Substitutions in a nanobody designed against methylmalonyl-CoA epimerase

The starting design was a nanobody (VHH) modelled against bacterial methylmalonyl-CoA epimerase, sitting across a loop and the helix that follows it. All structures and binding effects described here were computed, and none was measured in a laboratory.

Target sequence: MIKKIAHIAIAVNSVAEAAGFYAQQLGLKLTGKETVPHRKVTVGFIQLGETKIELVQPDAPDAPVARFLAERGPGLHHICFEVDDIEAEFQRLKDAGVRIVDPAPQPGADGTKAFFIHPKATGGVLIELSQKVQVLP

Starting nanobody: EVQLVESGGGLVQTGGSLRLSCTASGSASNLFAAGWYRQVPGTQYELVAGIIAKSRKVYEDSVKGRFTISRDNAKNTLYLQMNSLKPEDTGMYYCAGLQRKKDDASWGQGTQVTVSS

A model of the two together, with the target as the first chain:
Amino acid sequence: MIKKIAHIAIAVNSVAEAAGFYAQQLGLKLTGKETVPHRKVTVGFIQLGETKIELVQPDAPDAPVARFLAERGPGLHHICFEVDDIEAEFQRLKDAGVRIVDPAPQPGADGTKAFFIHPKATGGVLIELSQKVQVLP
Amino acid sequence: EVQLVESGGGLVQTGGSLRLSCTASGSASNLFAAGWYRQVPGTQYELVAGIIAKSRKVYEDSVKGRFTISRDNAKNTLYLQMNSLKPEDTGMYYCAGLQRKKDDASWGQGTQVTVSS
């Protein structure tokens, strides 16, 4: 079951450059940054209550987000919804014949498991589903 | 489609320098991102240095301060100046470029860099 919007991701050329507009003109400052080496990106977070904006920059020419930027330029990249059971949602969508980008839920940023629903299934929007993974202390 | 040709590799002693060149042909003037990769034996290419978007330079930690990436758009050429070379810098170096309006990078054939003790 979908609980909330976990984040809205925006592809950007540079987190530092893009963050300037949010801070100066919208009063929205970065609340954190995380490098995600296996996706070859750096993510800047702007926390807004229970959801966040993610500014996603490529750190390599072959980063997947670099392809988005090369094709379309900076812009809205995807919406992520938080679910209570990622494995159940993955299986339900797979059984319903929904086109899923990933072969299984994958490790995501911020201690999550996640997968993407292909835009052809959603009417053109890249949608991510995520669940925070409980980690034993 | 862009074709990338590397040059400038060779044998050099520890502490020496090399300058790698990657010349693009075809529609190369529209590169969004470009970079140099070296092959980790047996598995994967590792990014050494890149230029993304207009001019944001990125470097692998082990080469920071020793290597400098640059681009001459008039010549459609990407450069990697490699100073203070170490034996662990030995490897096949590949140029890769991502054109605007394309979703896959083009790769060169590689140039060998060998750093002797």

Numbering runs sequentially along each chain, without an antibody scheme. The nanobody's CDR2 lay against target Asn13 and the stretch from Gln57 to Ala60. Framework residues Tyr37 and Leu47, with Ala33 of CDR1, covered the target loop from Ala60 to Asp62, while Phe32 and CDR3 met the target helix from Ala66 to Ala70. Each variant was made from, and compared with, the best design so far, called the reference. All substitutions were in the nanobody.

The first variant combined R56Y and D103W. Arg56 in CDR2 had hydrogen-bonded to the backbone of target Asn13 and Pro58, rested on Gln57 and formed a salt bridge with Asp59. Asp103 in CDR3 had lain against target Arg67, hydrogen-bonding to it through the backbone. Predicted affinity fell sharply, and no reliable pose emerged. Both aromatic replacements removed a charge complementary to the nearby target residue, so either could have been responsible.

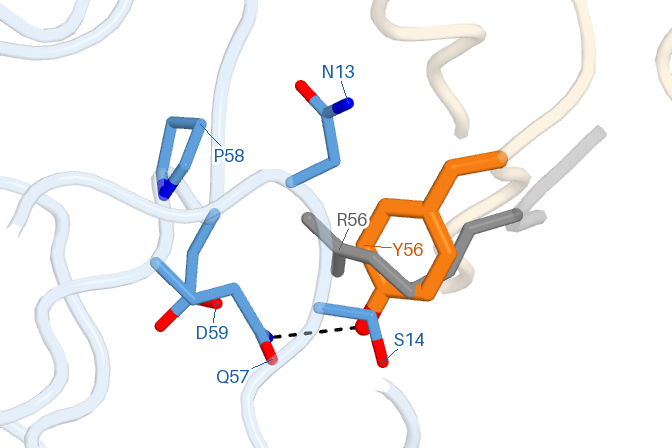
R56Y beside target Asn13 and Gln57 to Asp59, with the old side chain gray, the new one orange and target residues blue. Throughout, dashed lines are the polar contacts of just the one model drawn; the discussion ignores those that don't recur across predictions.

V58H came with K101Y and K102D. Val58 in CDR2 had grazed target Asp59. In CDR3, Lys101 had shared a backbone hydrogen bond with target Ala70, and Lys102 had brushed Arg67 and Ala70. The set was predicted to be very damaging, leaving the binding position uncertain. The old side chains made few contacts, and these offer little explanation.

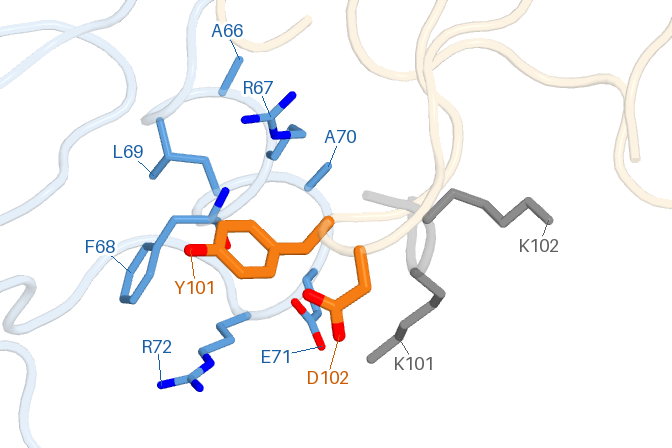
K101Y and K102D near target Ala66 to Arg72, overlaid on the reference pose.

Next came A53V, L98T and D103E. Ala53 in CDR2 had rested on target Asn13, Leu98 in CDR3 on Ala66, Arg67 and Ala70, and Asp103 on Arg67. These changes were expected to hurt, and the complex could not be modelled with confidence. Threonine, shorter and more polar than leucine, may have covered the helix's alanines less well.

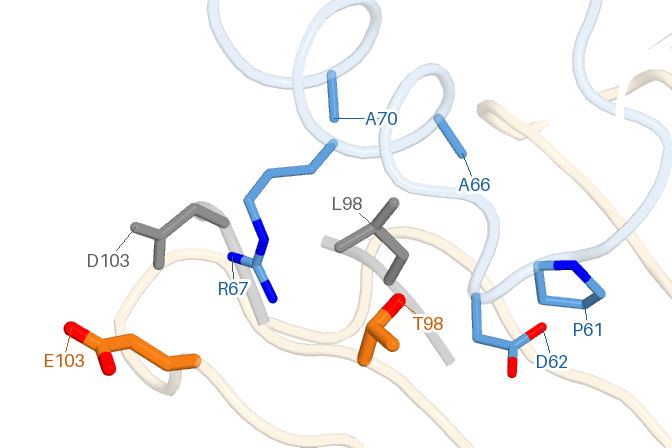
L98T and D103E near target Ala66, Arg67 and Ala70.

F32Y, K102G and D103T were tried together. Phe32 in CDR1 had packed against target Ala66, Leu69 and Ala70, with Lys102 at the helix's edge and Asp103 against Arg67. Predicted affinity rose, and this variant became the reference. Tyr32 kept the ring's packing and added a hydrogen bond to target Asn13. Thr103 retained the backbone bond to Arg67, and Gly102 skimmed Ala70 and Glu71. The added hydroxyl is a plausible source of the gain, though it was not tested alone.

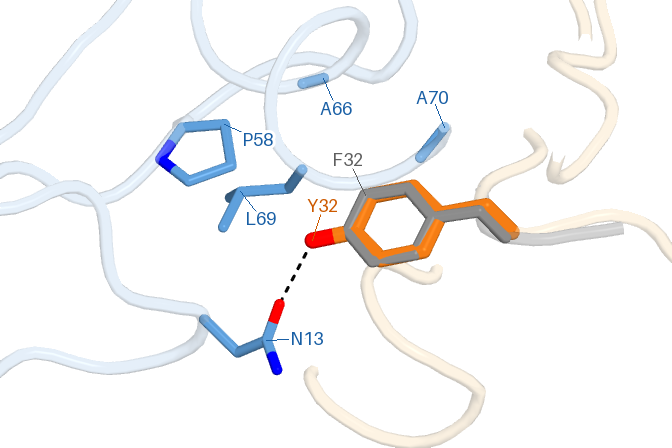
F32Y among target Asn13, Ala66, Leu69 and Ala70.

Another variant joined A34G, R56Y and D104N. Ala34 in CDR1 and Asp104 in CDR3 had only light contact with target Pro61 and Arg67, respectively, whereas Arg56 held its polar network. This was expected to hurt badly, and no dependable pose was found. Tyrosine cannot form a salt bridge with Asp59, which again made position 56 a suspect.

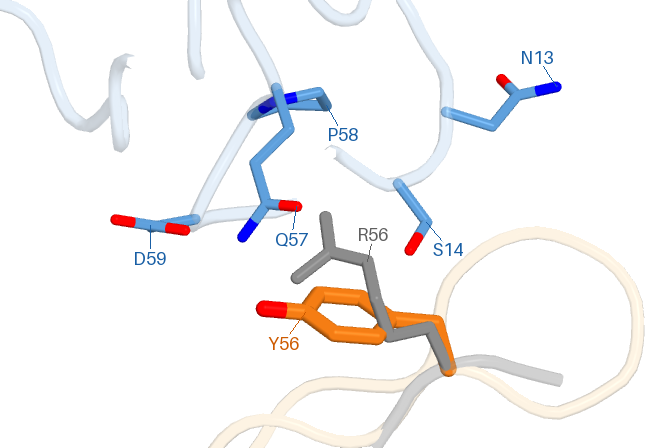
R56Y near target Asn13 and Gln57 to Asp59, overlaid on the reference pose.

V58K and L98R replaced one residue at the fringe of target Asp59 and another lying on Ala66 and Ala70. Predicted affinity dropped steeply, with no clear docking position. Arginine at 98 would bring positive charge to a nonpolar patch beside target Arg67, probably a poor match.

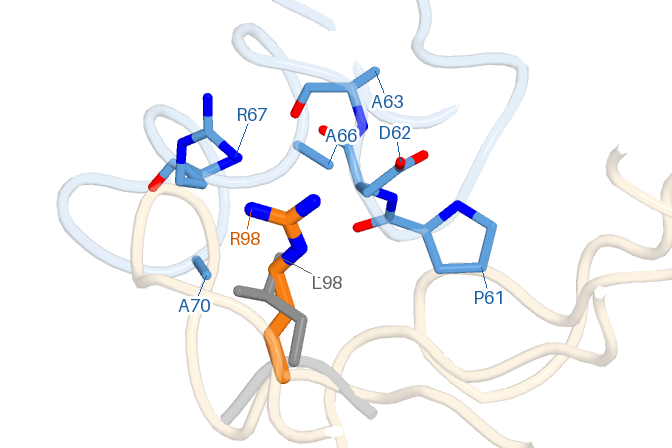
L98R near target Ala66, Arg67 and Ala70, overlaid on the reference pose.

A34M, Q99P and R100K altered marginal contacts: Ala34 with target Pro61, Gln99 with Ala70, and Arg100 with Leu69 and Ala70. The combination was predicted to be advantageous and was carried forward. Pro99 made a backbone hydrogen bond to target Arg67, Lys100 settled against Ala70, and Met34 stayed peripheral. Proline restricts the backbone and may have steadied CDR3 against the helix.

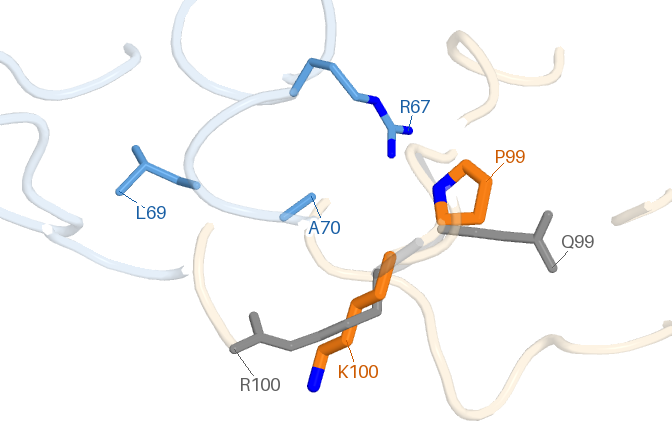
R100K and Q99P beside target Arg67, Leu69 and Ala70.

Y32R, R56L and P99V followed. Tyr32 had linked target Asn13 to the helix, Arg56 had bridged to Asp59, and Pro99 had bonded to Arg67. Together they were predicted to be severely damaging, and the pose became unreliable. An aromatic ring, a salt bridge and a backbone restraint disappeared at once, so the cause could not be singled out.

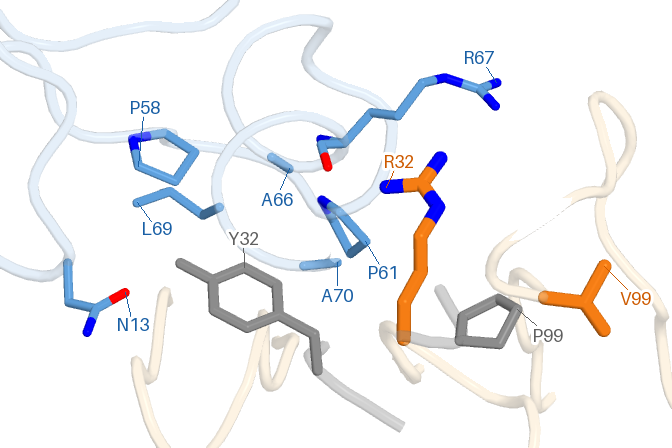
Y32R and P99V near target Asn13 and Ala66 to Ala70.

Y32V was paired with G102H. Tyr32 had contacted target Asn13, Ala66, Leu69 and Ala70, while Gly102 had just reached Arg67 and Glu71. Predicted affinity fell a long way, without a convincing complex. Valine has no hydroxyl and was probably too short to cover the ring's patch.

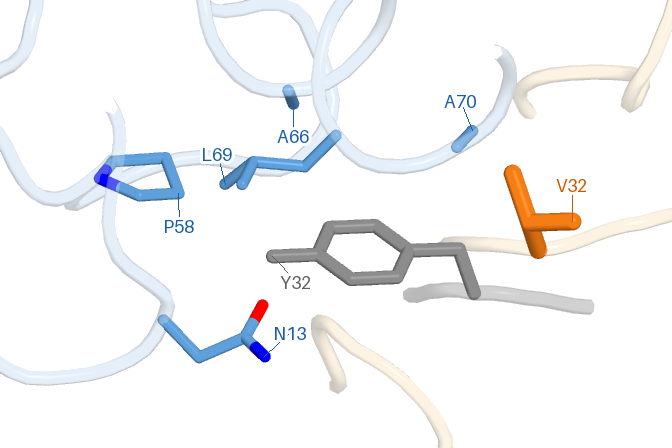
Y32V facing target Asn13, Ala66, Leu69 and Ala70.

Y32G, K101E and D104G changed the same tyrosine and two CDR3 residues that, in this reference, only brushed target Arg67. The variant was expected to hurt greatly and could not be placed reliably. Glycine at 32 left no side chain to meet the helix, a likely contributor.

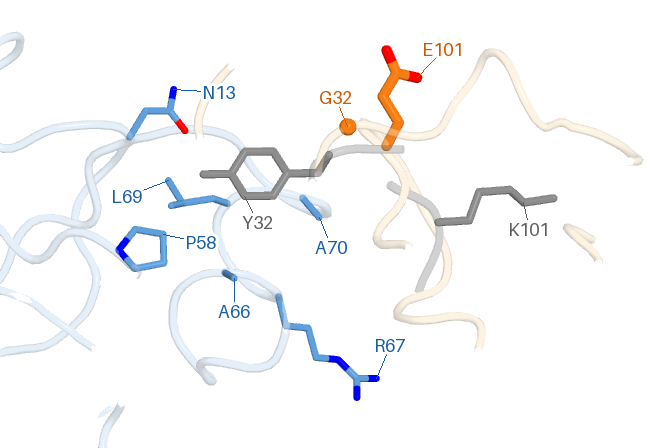
Y32G and K101E near target Asn13 and Ala66 to Ala70.

I52V, R56K and T103Y came next. Ile52 in CDR2 had packed along target Pro58, Asp59 and Ala60, close to Arg56's network, and Thr103 had bonded to Arg67 through the backbone. Predicted affinity declined sharply, and the pose was unresolved. Lysine keeps the charge but lacks arginine's forked set of hydrogen-bond donors. That may have mattered, as may the shorter valine or the bulky tyrosine.

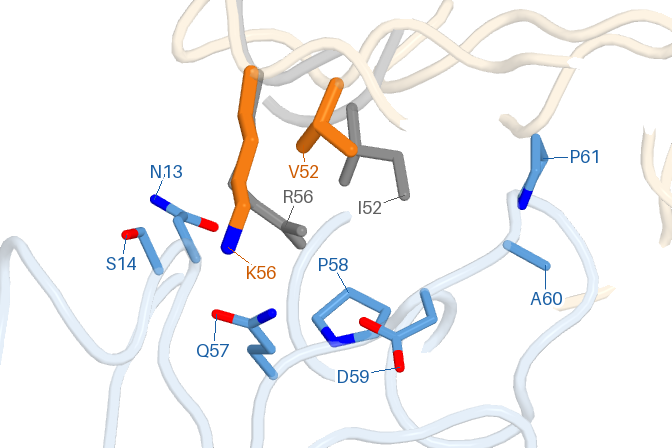
R56K and I52V along target Asn13 and Gln57 to Pro61, overlaid on the reference pose.

G35L accompanied G102N and T103K. Gly35 in CDR1 had grazed target Pro61, Gly102 had grazed Arg67 and Glu71, and Thr103 held its bond to Arg67. The prediction was for heavy damage, with no trustworthy pose. Leucine may have crowded the target loop, or Lys103 may have been repelled by Arg67.

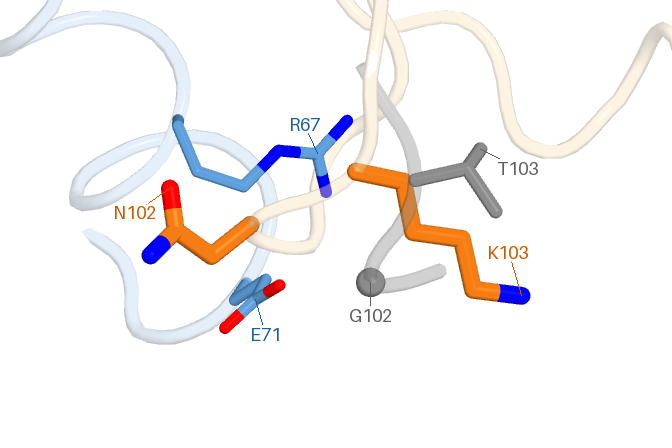
G102N and T103K near target Arg67 and Glu71, overlaid on the reference pose.

Y32M, T103Y and D104Q replaced the ring spanning target Asn13 and the helix, along with two neighbors of Arg67. They were expected to hurt considerably, and the docking position was in doubt. Methionine is hydrophobic but offers neither a flat ring nor a hydroxyl, which could explain part of the loss.

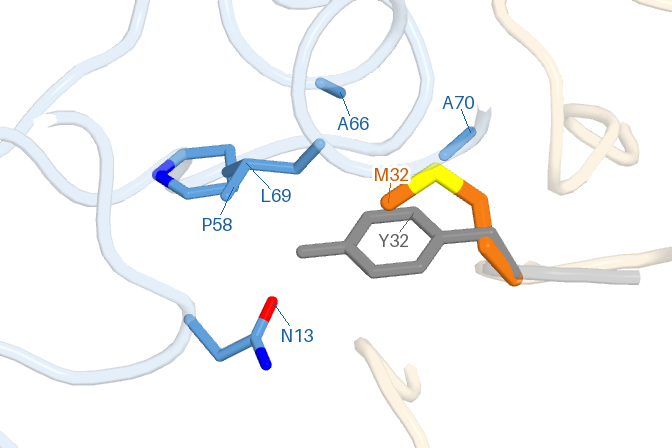
Y32M near target Asn13, Ala66, Leu69 and Ala70, overlaid on the reference pose.

K101G and A105V both lay in CDR3, where Lys101 had only skimmed target Arg67 and Ala105 had no stable contact. The pair was expected to help and became the reference. Gly101 restored the starting design's backbone hydrogen bond with target Ala70, and Val105 packed against Asp62. Nanobody Asp104 gained a salt bridge with Arg67, although Leu98's packing and Pro99's bond to that residue were lost. Glycine's flexibility may have let the loop reseat while valine added contact area.

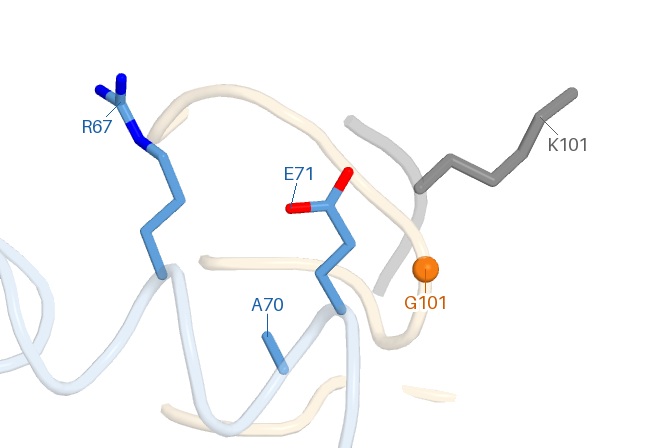
K101G beside target Arg67, Ala70 and Glu71.

V58L, G101E and V105T changed the residues that grazed target Asp59, bonded to Ala70 and rested on Asp62, respectively. Predicted affinity fell. Leu58 packed on Asp59, but Glu101 had no lasting contact and Thr105 only brushed Pro61 and Asp62. Nanobody Ile52 exchanged its contacts with Pro58 and Asp59 for one with Pro61, and Tyr32 gained packing on Asn13. The lost contacts apparently outweighed the new ones.

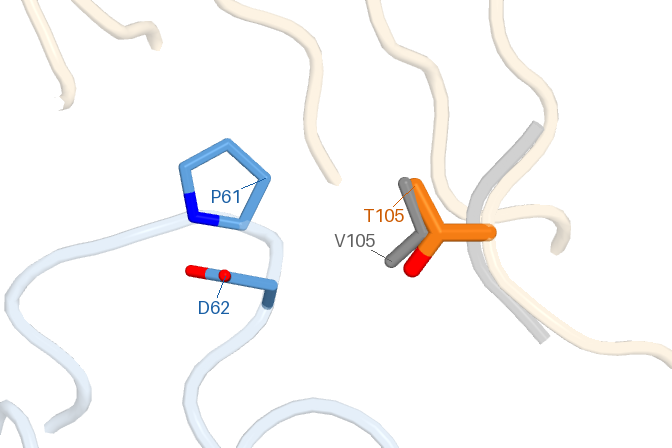
V105T beside target Pro61 and Asp62.

Y32V, R56F and V58E replaced the tyrosine on the target helix and both the arginine and the valine next to target Asp59. This was predicted to be highly damaging, and no pose was well supported. Besides losing Tyr32's contacts, the variant traded a positive charge near Asp59 for a negative one, probably inviting repulsion.

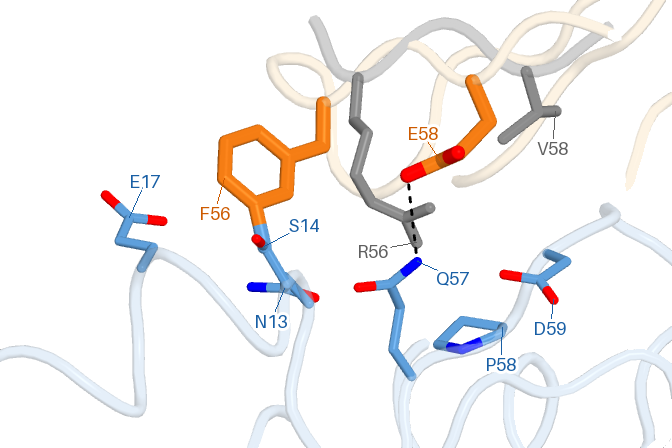
R56F and V58E near target Asn13 and Gln57 to Asp59.

A33G, G35H and R56F were also combined. Ala33 had packed on target Pro61, Gly35 had lightly touched it, and Arg56 had kept its bonds to Asn13, Pro58 and Asp59. Predicted affinity fell steeply, leaving no credible pose. Phenylalanine cannot supply those bonds, and the CDR1 changes may also have spoiled the fit around Pro61.

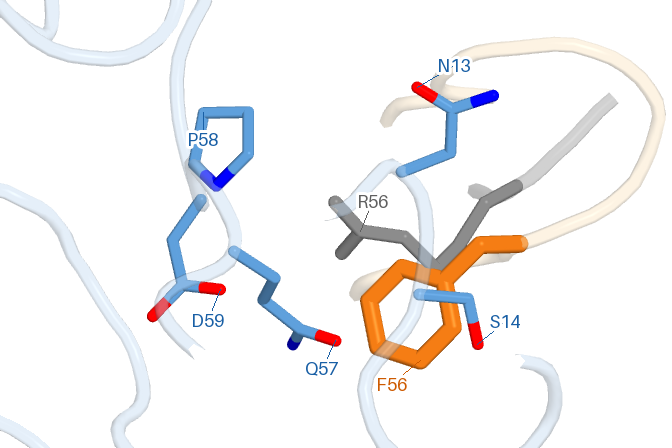
R56F near target Asn13 and Gln57 to Asp59.

The best design overall was the K101G and A105V variant, which also carried F32Y, A34M, Q99P, R100K, K102G and D103T. Its interface was modelled with confidence, and its predicted affinity was far above that of the start.

Final nanobody: EVQLVESGGGLVQTGGSLRLSCTASGSASNLYAMGWYRQVPGTQYELVAGIIAKSRKVYEDSVKGRFTISRDNAKNTLYLQMNSLKPEDTGMYYCAGLPKGGTDVSWGQGTQVTVSS

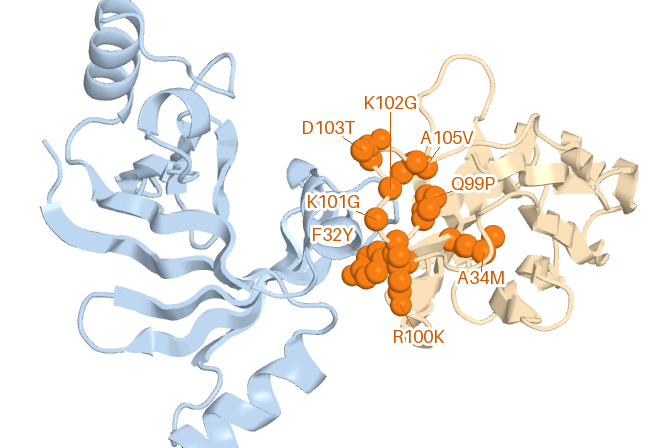
The final complex, with the target pale blue, the nanobody pale orange and side chains that differ from the start as orange spheres.

For this target, the predictions favored two anchors on the nanobody: Arg56, bonding to target Asp59 and the backbone of Asn13 and Pro58, and Tyr32, covering Ala66, Leu69 and Ala70 while bonding to Asn13. Around them, nonpolar Ala33, Leu47, Ile52 and Ala53 fitted against target Asn13 and Pro58 to Pro61, and Tyr37 hydrogen-bonded to Asp62. In CDR3, the favored arrangement had hydrophobic Leu98 on the helix's alanines, flexible Gly101 and compact Thr103 making backbone bonds to Ala70 and Arg67, acidic Asp104 pairing with Arg67, and Val105 on Asp62.

The predictions argued against replacing Arg56, even with lysine, or losing the ring at 32. They also disfavored polar or charged residues at 98, glutamate at 101, and large side chains at 35 or 103. Every variant changed several residues, so these preferences are inferences from combinations.